Redesigning a minibinder against ribosomal protein L21

The surface covered by our binder had two parts: a patch of strands and loops with exposed hydrophobic side chains, and a helical stretch where a tyrosine lay among charged residues. It belonged to the 50S ribosomal protein L21 of Flavobacteriaceae. All structures and changes in binding here came from computation, not from experiment.

The target was: MKATKKHAARRLWKPRAEQTFQDILGQELVFPDLIAGEDPAVGDTVYLDGQFATGTFLMPGAETIIAEDGEVIEVLEPTEETVGYAKRVMNKRKNNKKRKL

The 72-residue starting binder was: MSFIDKILRLAQQFMLRDGFPEILDAIDEALDDFDDDDDDDEIIEAIQKALQSVDPEIGEEFVSALRALRKS

The two are predicted to dock like this:
């Protein structure tokens, strides 16, 4: 039994699969190098709409992901302000009966 | 992607600014009266007015960025 084979076996059924998380606006942040069950962290690769992501993204748990050129450069913990805003926006978008179309 | 979606994504980029909850709340409230069929310039003007009562400096910066997005 080789370390490479055992290492590969771990990755075959707990693989680096792309993980997708939606921010509060429904934007799908795609992390191609995350192992299932891991949270995004500084240094992780992230895509939005098939392109390297750049910007600030507020997640449903109210954490904030800051990315630059497809790399997470900062992950900010929830604050009272971000929790309140995230709830309001998500509830408003979920219950939006003001669609004019 | 709709212009309103572009506005909301841009607003999220401003969330670290001083007065973040009030700024984002003002933008969200202004957008309640509009949809994707409305003229982009009318939406921009409404946001500009909403932000002038909250933070005129950030309002001018946000609207400037919005106009750049409209043209792209």
């Amino acid at each position: 039994m080789k370390a490479t084979k055992k290492h590969a076996a771990r990755r075959l059924w707990k693989p680096r699969a792309e993980q997708t998380f939606q921010d509060i606006l429904g934007q799908e942040l795609v992390f191609p190098d995350l192992i299932a069950g891991e949270d995004p962290a500084v240094g992780d690769t992230v895509y939005l709409d098939g392109q390297f992501a750049t910007g600030t993204f507020l997640m449903p748990g109210a954490e904030t992901i800051i990315a630059e050129d497809g790399e997470v450069i900062e992950v900010l913990e929830p604050t009272e302000e971000t929790v309140g805003y995230a709830k309001r926006v998500m509830n408003k978008r979920k219950n939006n009966k003001k669609r004019k179309l | 992607m709709s212009f309103i979606d572009k506005i909301l994504r841009l607003a999220q980029q401003f969330m670290l600014r001083d007065g973040f909850p009030e700024i984002l709340d003002a933008i969200d409230e202004a957008l309640d009266d509009f949809d994707d069929d409305d003229d982009d310039d009318e939406i921009i003007e409404a946001i500009q007015k909403a932000l002038q009562s909250v933070d005129p400096e950030i309002g001018e910066e946000f609207v400037s960025a919005l106009r750049a997005l409209r043209k792209s």

Each candidate was made from the parent sequence, meaning the best design so far, and compared with it. Substitutions always refer to the binder.

1. L8F+E29Q changed a helix 1 leucine that rested on target L25 and a helix 2 glutamate with no lasting contact. Computed binding went down, and the candidate could not be placed reliably on the target. Phenylalanine may have been too bulky for the leucine's place.

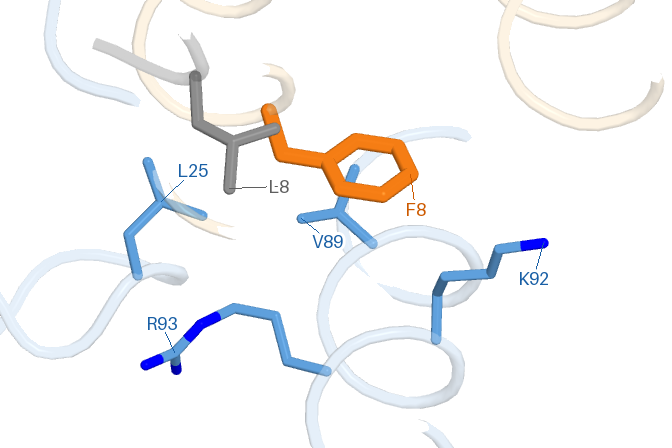
L8F is shown with the old side chain gray, the new one orange, and target L25, V89, K92 and R93 blue. In every panel, a dashed line is a polar contact in that particular model; the discussion ignores those that don't recur across predictions.

2. Q12E+D35W altered a loop aspartate touching target L101 and a helix 1 glutamine that lay against target L25, T56, F57 and L58, hydrogen bonding to D23 and the L58 backbone. The pair was predicted to impair binding. No dependable structure emerged, but glutamate lacks glutamine's hydrogen bond donor and might have repelled target D23.

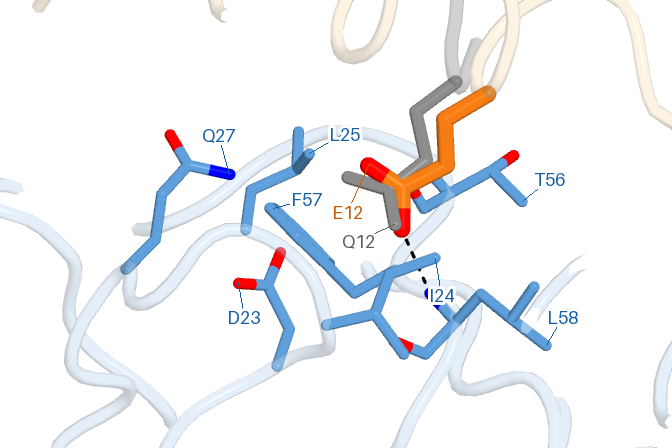
Q12E is shown with target D23, I24, L25, Q27, T56, F57 and L58.

3. L8Y+Q12E replaced two helix 1 residues that shared target L25. Computed binding fell, leaving the new contacts uncertain. Either the larger ring or the acid near target D23 could have been responsible.

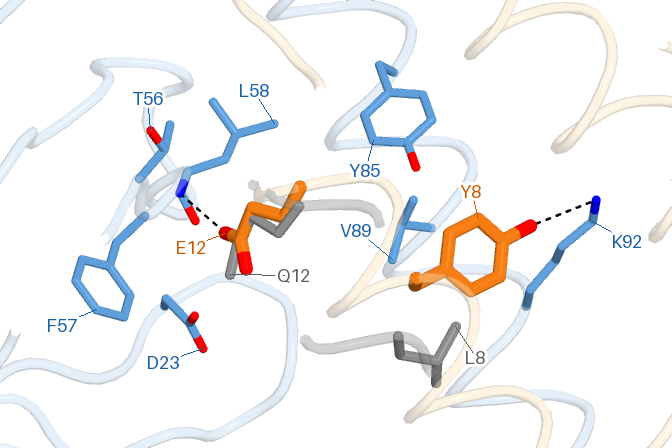
Q12E and L8Y appear with target residues including D23, F57, L58 and Y85.

4. E29Y+F34R changed positions in helix 2 and the following loop, neither in steady contact with the target. This was predicted to diminish binding. The candidate had no trustworthy placement, and the contacts offered no explanation.

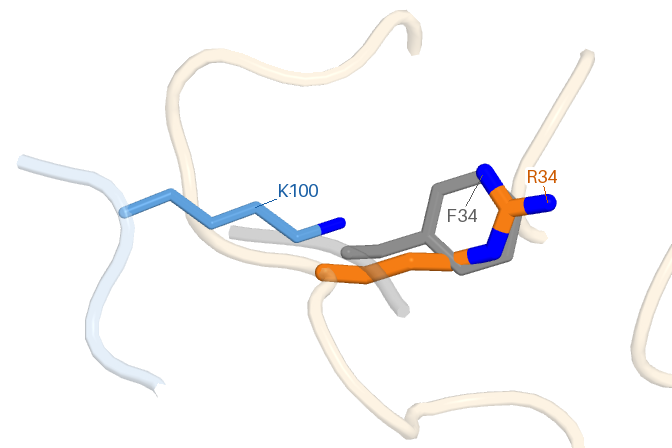
F34R is overlaid on the earlier design's pose, beside target K100.

5. A11M+D37S replaced a helix 1 alanine and a loop aspartate, both without regular target partners. Computed binding stayed about level, and the parent sequence was kept. Where the new side chains lay remained uncertain.

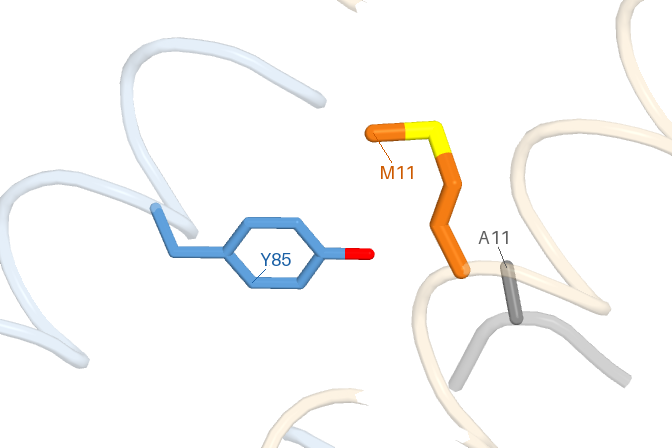
A11M is drawn with target Y85.

6. Q12M+E29N exchanged the glutamine that hydrogen bonded to target D23 and L58, along with the unengaged helix 2 glutamate. Computed binding dropped. The complex was poorly defined, but methionine's side chain could not have reproduced those bonds, suggesting that packing alone was insufficient there.

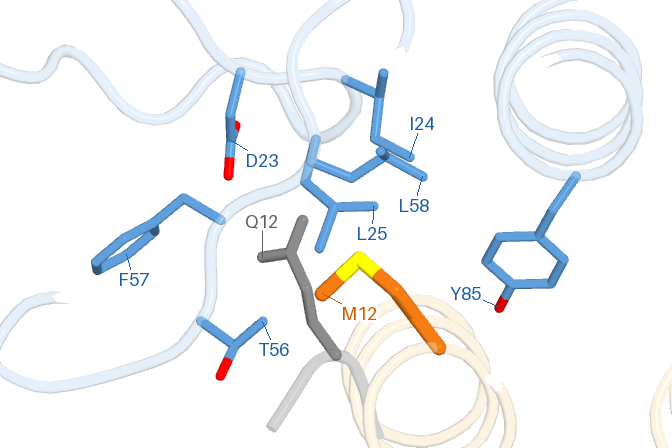
Q12M appears among target residues including D23, L25, F57 and L58.

7. Q13Y+F34D changed a helix 1 glutamine that touched target G55 and T56 and hydrogen bonded to the T56 backbone, plus the noncontacting loop phenylalanine. The substitutions were predicted to impair binding. No clear arrangement resulted, though tyrosine may have been unable to keep that backbone bond.

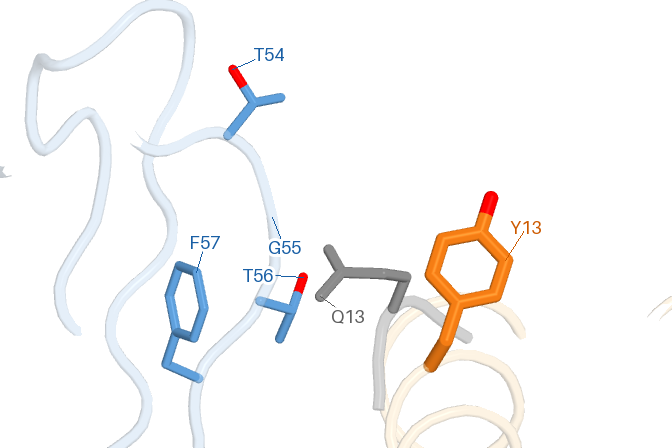
Q13Y is shown beside target T54, G55, T56 and F57.

8. F20M+D38E replaced a helix 2 phenylalanine lying against target E81, T82 and Y85, and a loop aspartate with no steady partner. Computed binding declined. With the new contacts unresolved, the loss of a broad ring against the target helix was only a plausible cause.

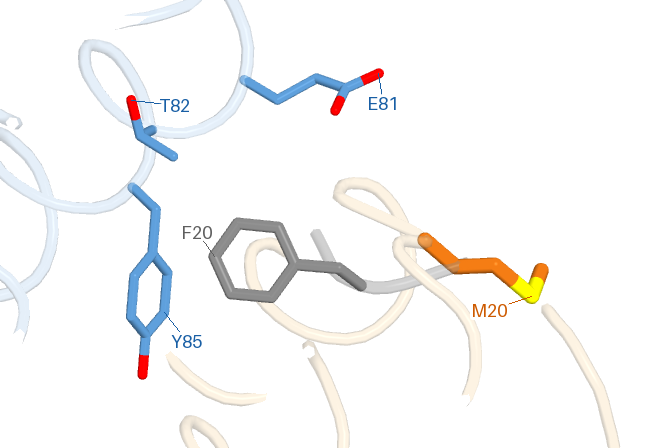
F20M is shown with target E81, T82 and Y85.

9. F20Q+D35Q put glutamines in place of that same phenylalanine and the aspartate touching target L101. This was predicted to diminish binding, and the binder's position became unclear. A polar amide was probably a poor replacement for the ring beside target Y85.

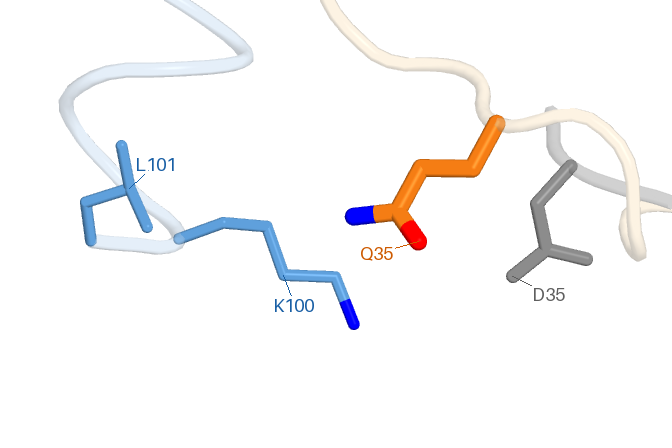
D35Q appears with target K100 and L101.

10. L16M+L24I altered a loop leucine that grazed target T56, I66 and L76, and a helix 2 leucine resting on target Y85. Computed binding went down, with no reliable geometry to inspect. Both positions stayed hydrophobic, so side-chain shape may have mattered.

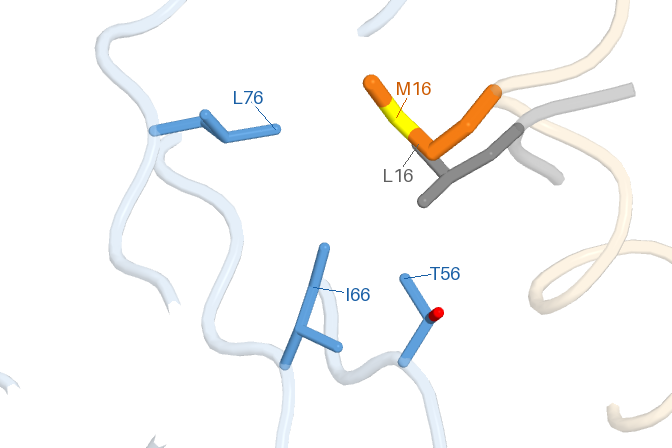
L16M is drawn with target T56, I66 and L76.

11. M15I+F20L changed a loop methionine touching target T56, L58 and T64, and the phenylalanine on target E81, T82 and Y85. The pair was predicted to impair binding and gave no settled complex. Every replacement of binder F20 had now accompanied a decline, hinting that its ring mattered, although none was tested alone.

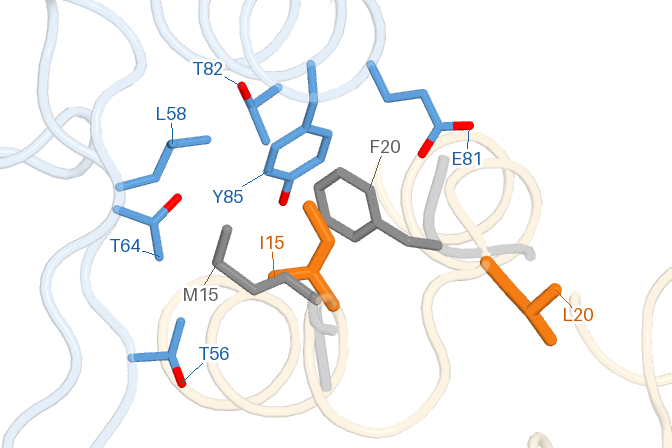
M15I and F20L appear with target T56, L58, T64, E81, T82 and Y85.

12. D35P+D37V replaced two loop aspartates, of which only the first touched the target, at L101. Computed binding was essentially unchanged, so the starting design remained the parent sequence. The proline met target R99, and the valine brushed target K100. Binder M15, L16 and L24 gained packing on target Y85, L76 and R88, respectively, while binder P21 left target E81. These rearrangements apparently offered little net benefit.

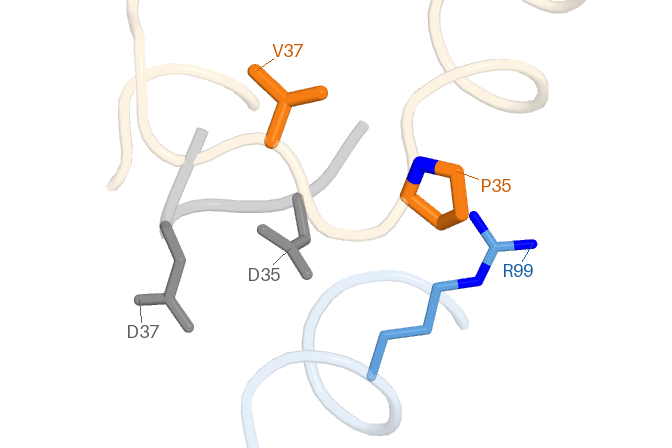
D35P and D37V are shown near target R99, with the old binder overlaid on the new pose.

13. P21F+E29R changed two helix 2 residues, a proline touching target E81 and the unengaged glutamate. Computed binding went up, and this candidate became the parent sequence. The phenylalanine spread across target E81, T82 and Y85, whereas the arginine sat near the like charge of target R88. Broader packing seemed the likelier cause, though the two effects were not separated.

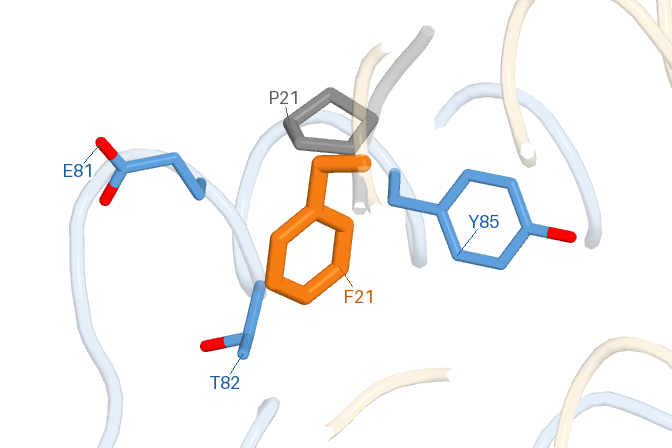
P21F is shown with target E81, T82 and Y85.

14. Q12E+D35A revisited the glutamine bonded to target D23 and L58, together with a loop aspartate that now lacked a stable contact. The change was predicted to diminish binding. The new contacts were indeterminate, but all three Q12E pairings fitted the idea that an acid was unwelcome beside target D23.

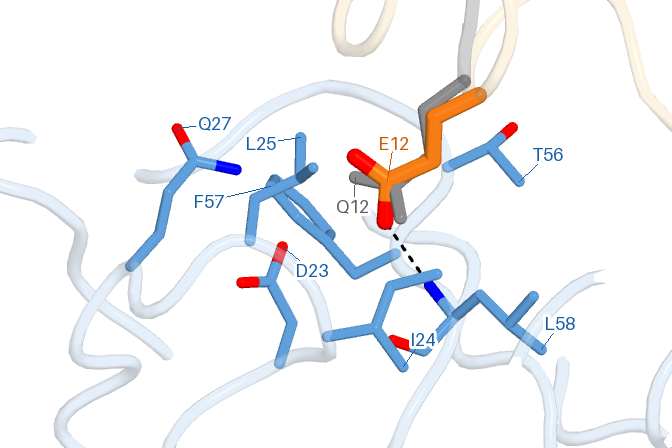
Q12E appears among target residues including D23, L25, F57 and L58.

15. M15L+E42R replaced the loop methionine on target T56, L58 and T64, and a helix 3 glutamate without a target partner. Computed binding rose sharply, and both substitutions were carried forward. Yet neither new residue held a steady contact. Binder L16 gained packing on target L58 and lost it on I66, and binder R17 settled on target T56. Binder R9 lost its hydrogen bond to target Q27, and binder Q12 its packing on target L58. The loop may have seated differently, but the contacts did not explain so large a gain.

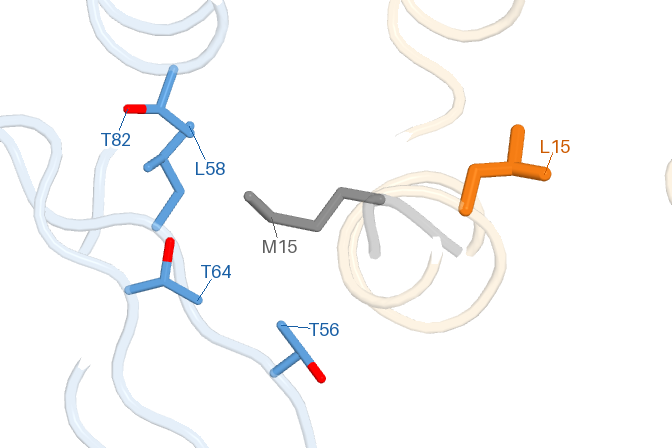
M15L is drawn with target T56, L58, T64 and T82.

16. D25L+D40P exchanged a helix 2 aspartate that formed a salt bridge with target R88, and a noncontacting aspartate in helix 3. The pair was predicted to boost binding and joined the parent sequence. The leucine lay against target Y85, while the proline found no partner. Binder Q12 gained a hydrogen bond to the target T56 backbone, and binder R17 a salt bridge with target E74. Covering the tyrosine may have been worth more than the old charge pair, though proline could also have steadied the binder.

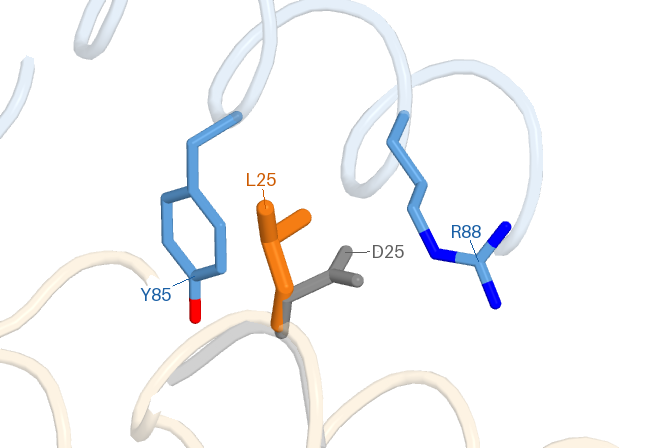
D25L is shown with target Y85 and R88.

17. F14W+L51A changed residues in helices 1 and 3, neither consistently touching the target. This was predicted to improve binding, and both were kept. The new side chains also made no lasting contact. Binder L15 reached target T56, binder L16 moved from target L58 to I66 and L76, and binder R17 lost target I66 and E74. The benefit was probably indirect, perhaps through repacking within the binder.

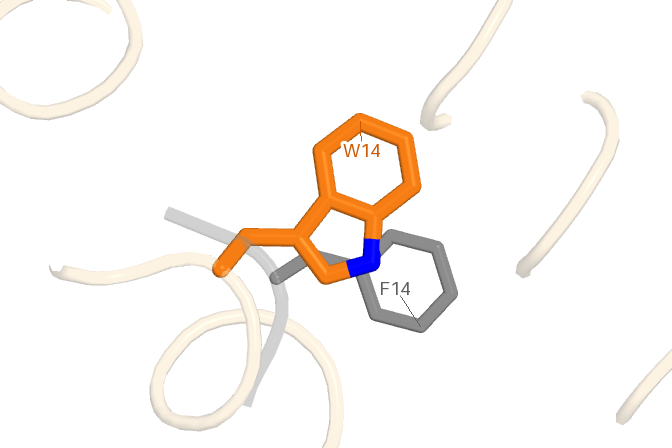
F14W is shown with no target residue close enough to draw.

The best design carried F14W+M15L+P21F+D25L+E29R+D40P+E42R+L51A. Its computed binding was far above that of the start, and its interface was modelled with confidence.

Its sequence was: MSFIDKILRLAQQWLLRDGFFEILLAIDRALDDFDDDDDPDRIIEAIQKAAQSVDPEIGEEFVSALRALRKS

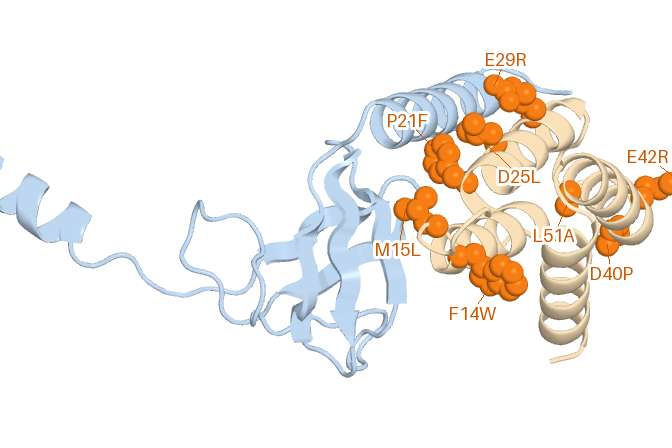
The final complex is shown with the target pale blue, the binder pale orange, and side chains that differ from the start as orange spheres.

So what did this target want? On its strands and loops, the predictions favored glutamines at binder positions 12 and 13, hydrogen bonding to target D23 and the backbone of L58 and T56. Leucines supplied the surrounding packing: position 8 on target L25, 15 on T56, and 16 on T56, I66 and L76.

On the helical stretch, they favored hydrophobic cover for target Y85, from binder F21, L24 and L25. Acids met the nearby positive charges, with binder D28 and D32 pairing with target R88 and K92, and binder D5 with target R93, though these three were never varied.

Because substitutions came in pairs, the cautions remained tentative. The predictions favored keeping binder F20, and avoiding aromatic rings at positions 8 and 13 and either glutamate or methionine at position 12.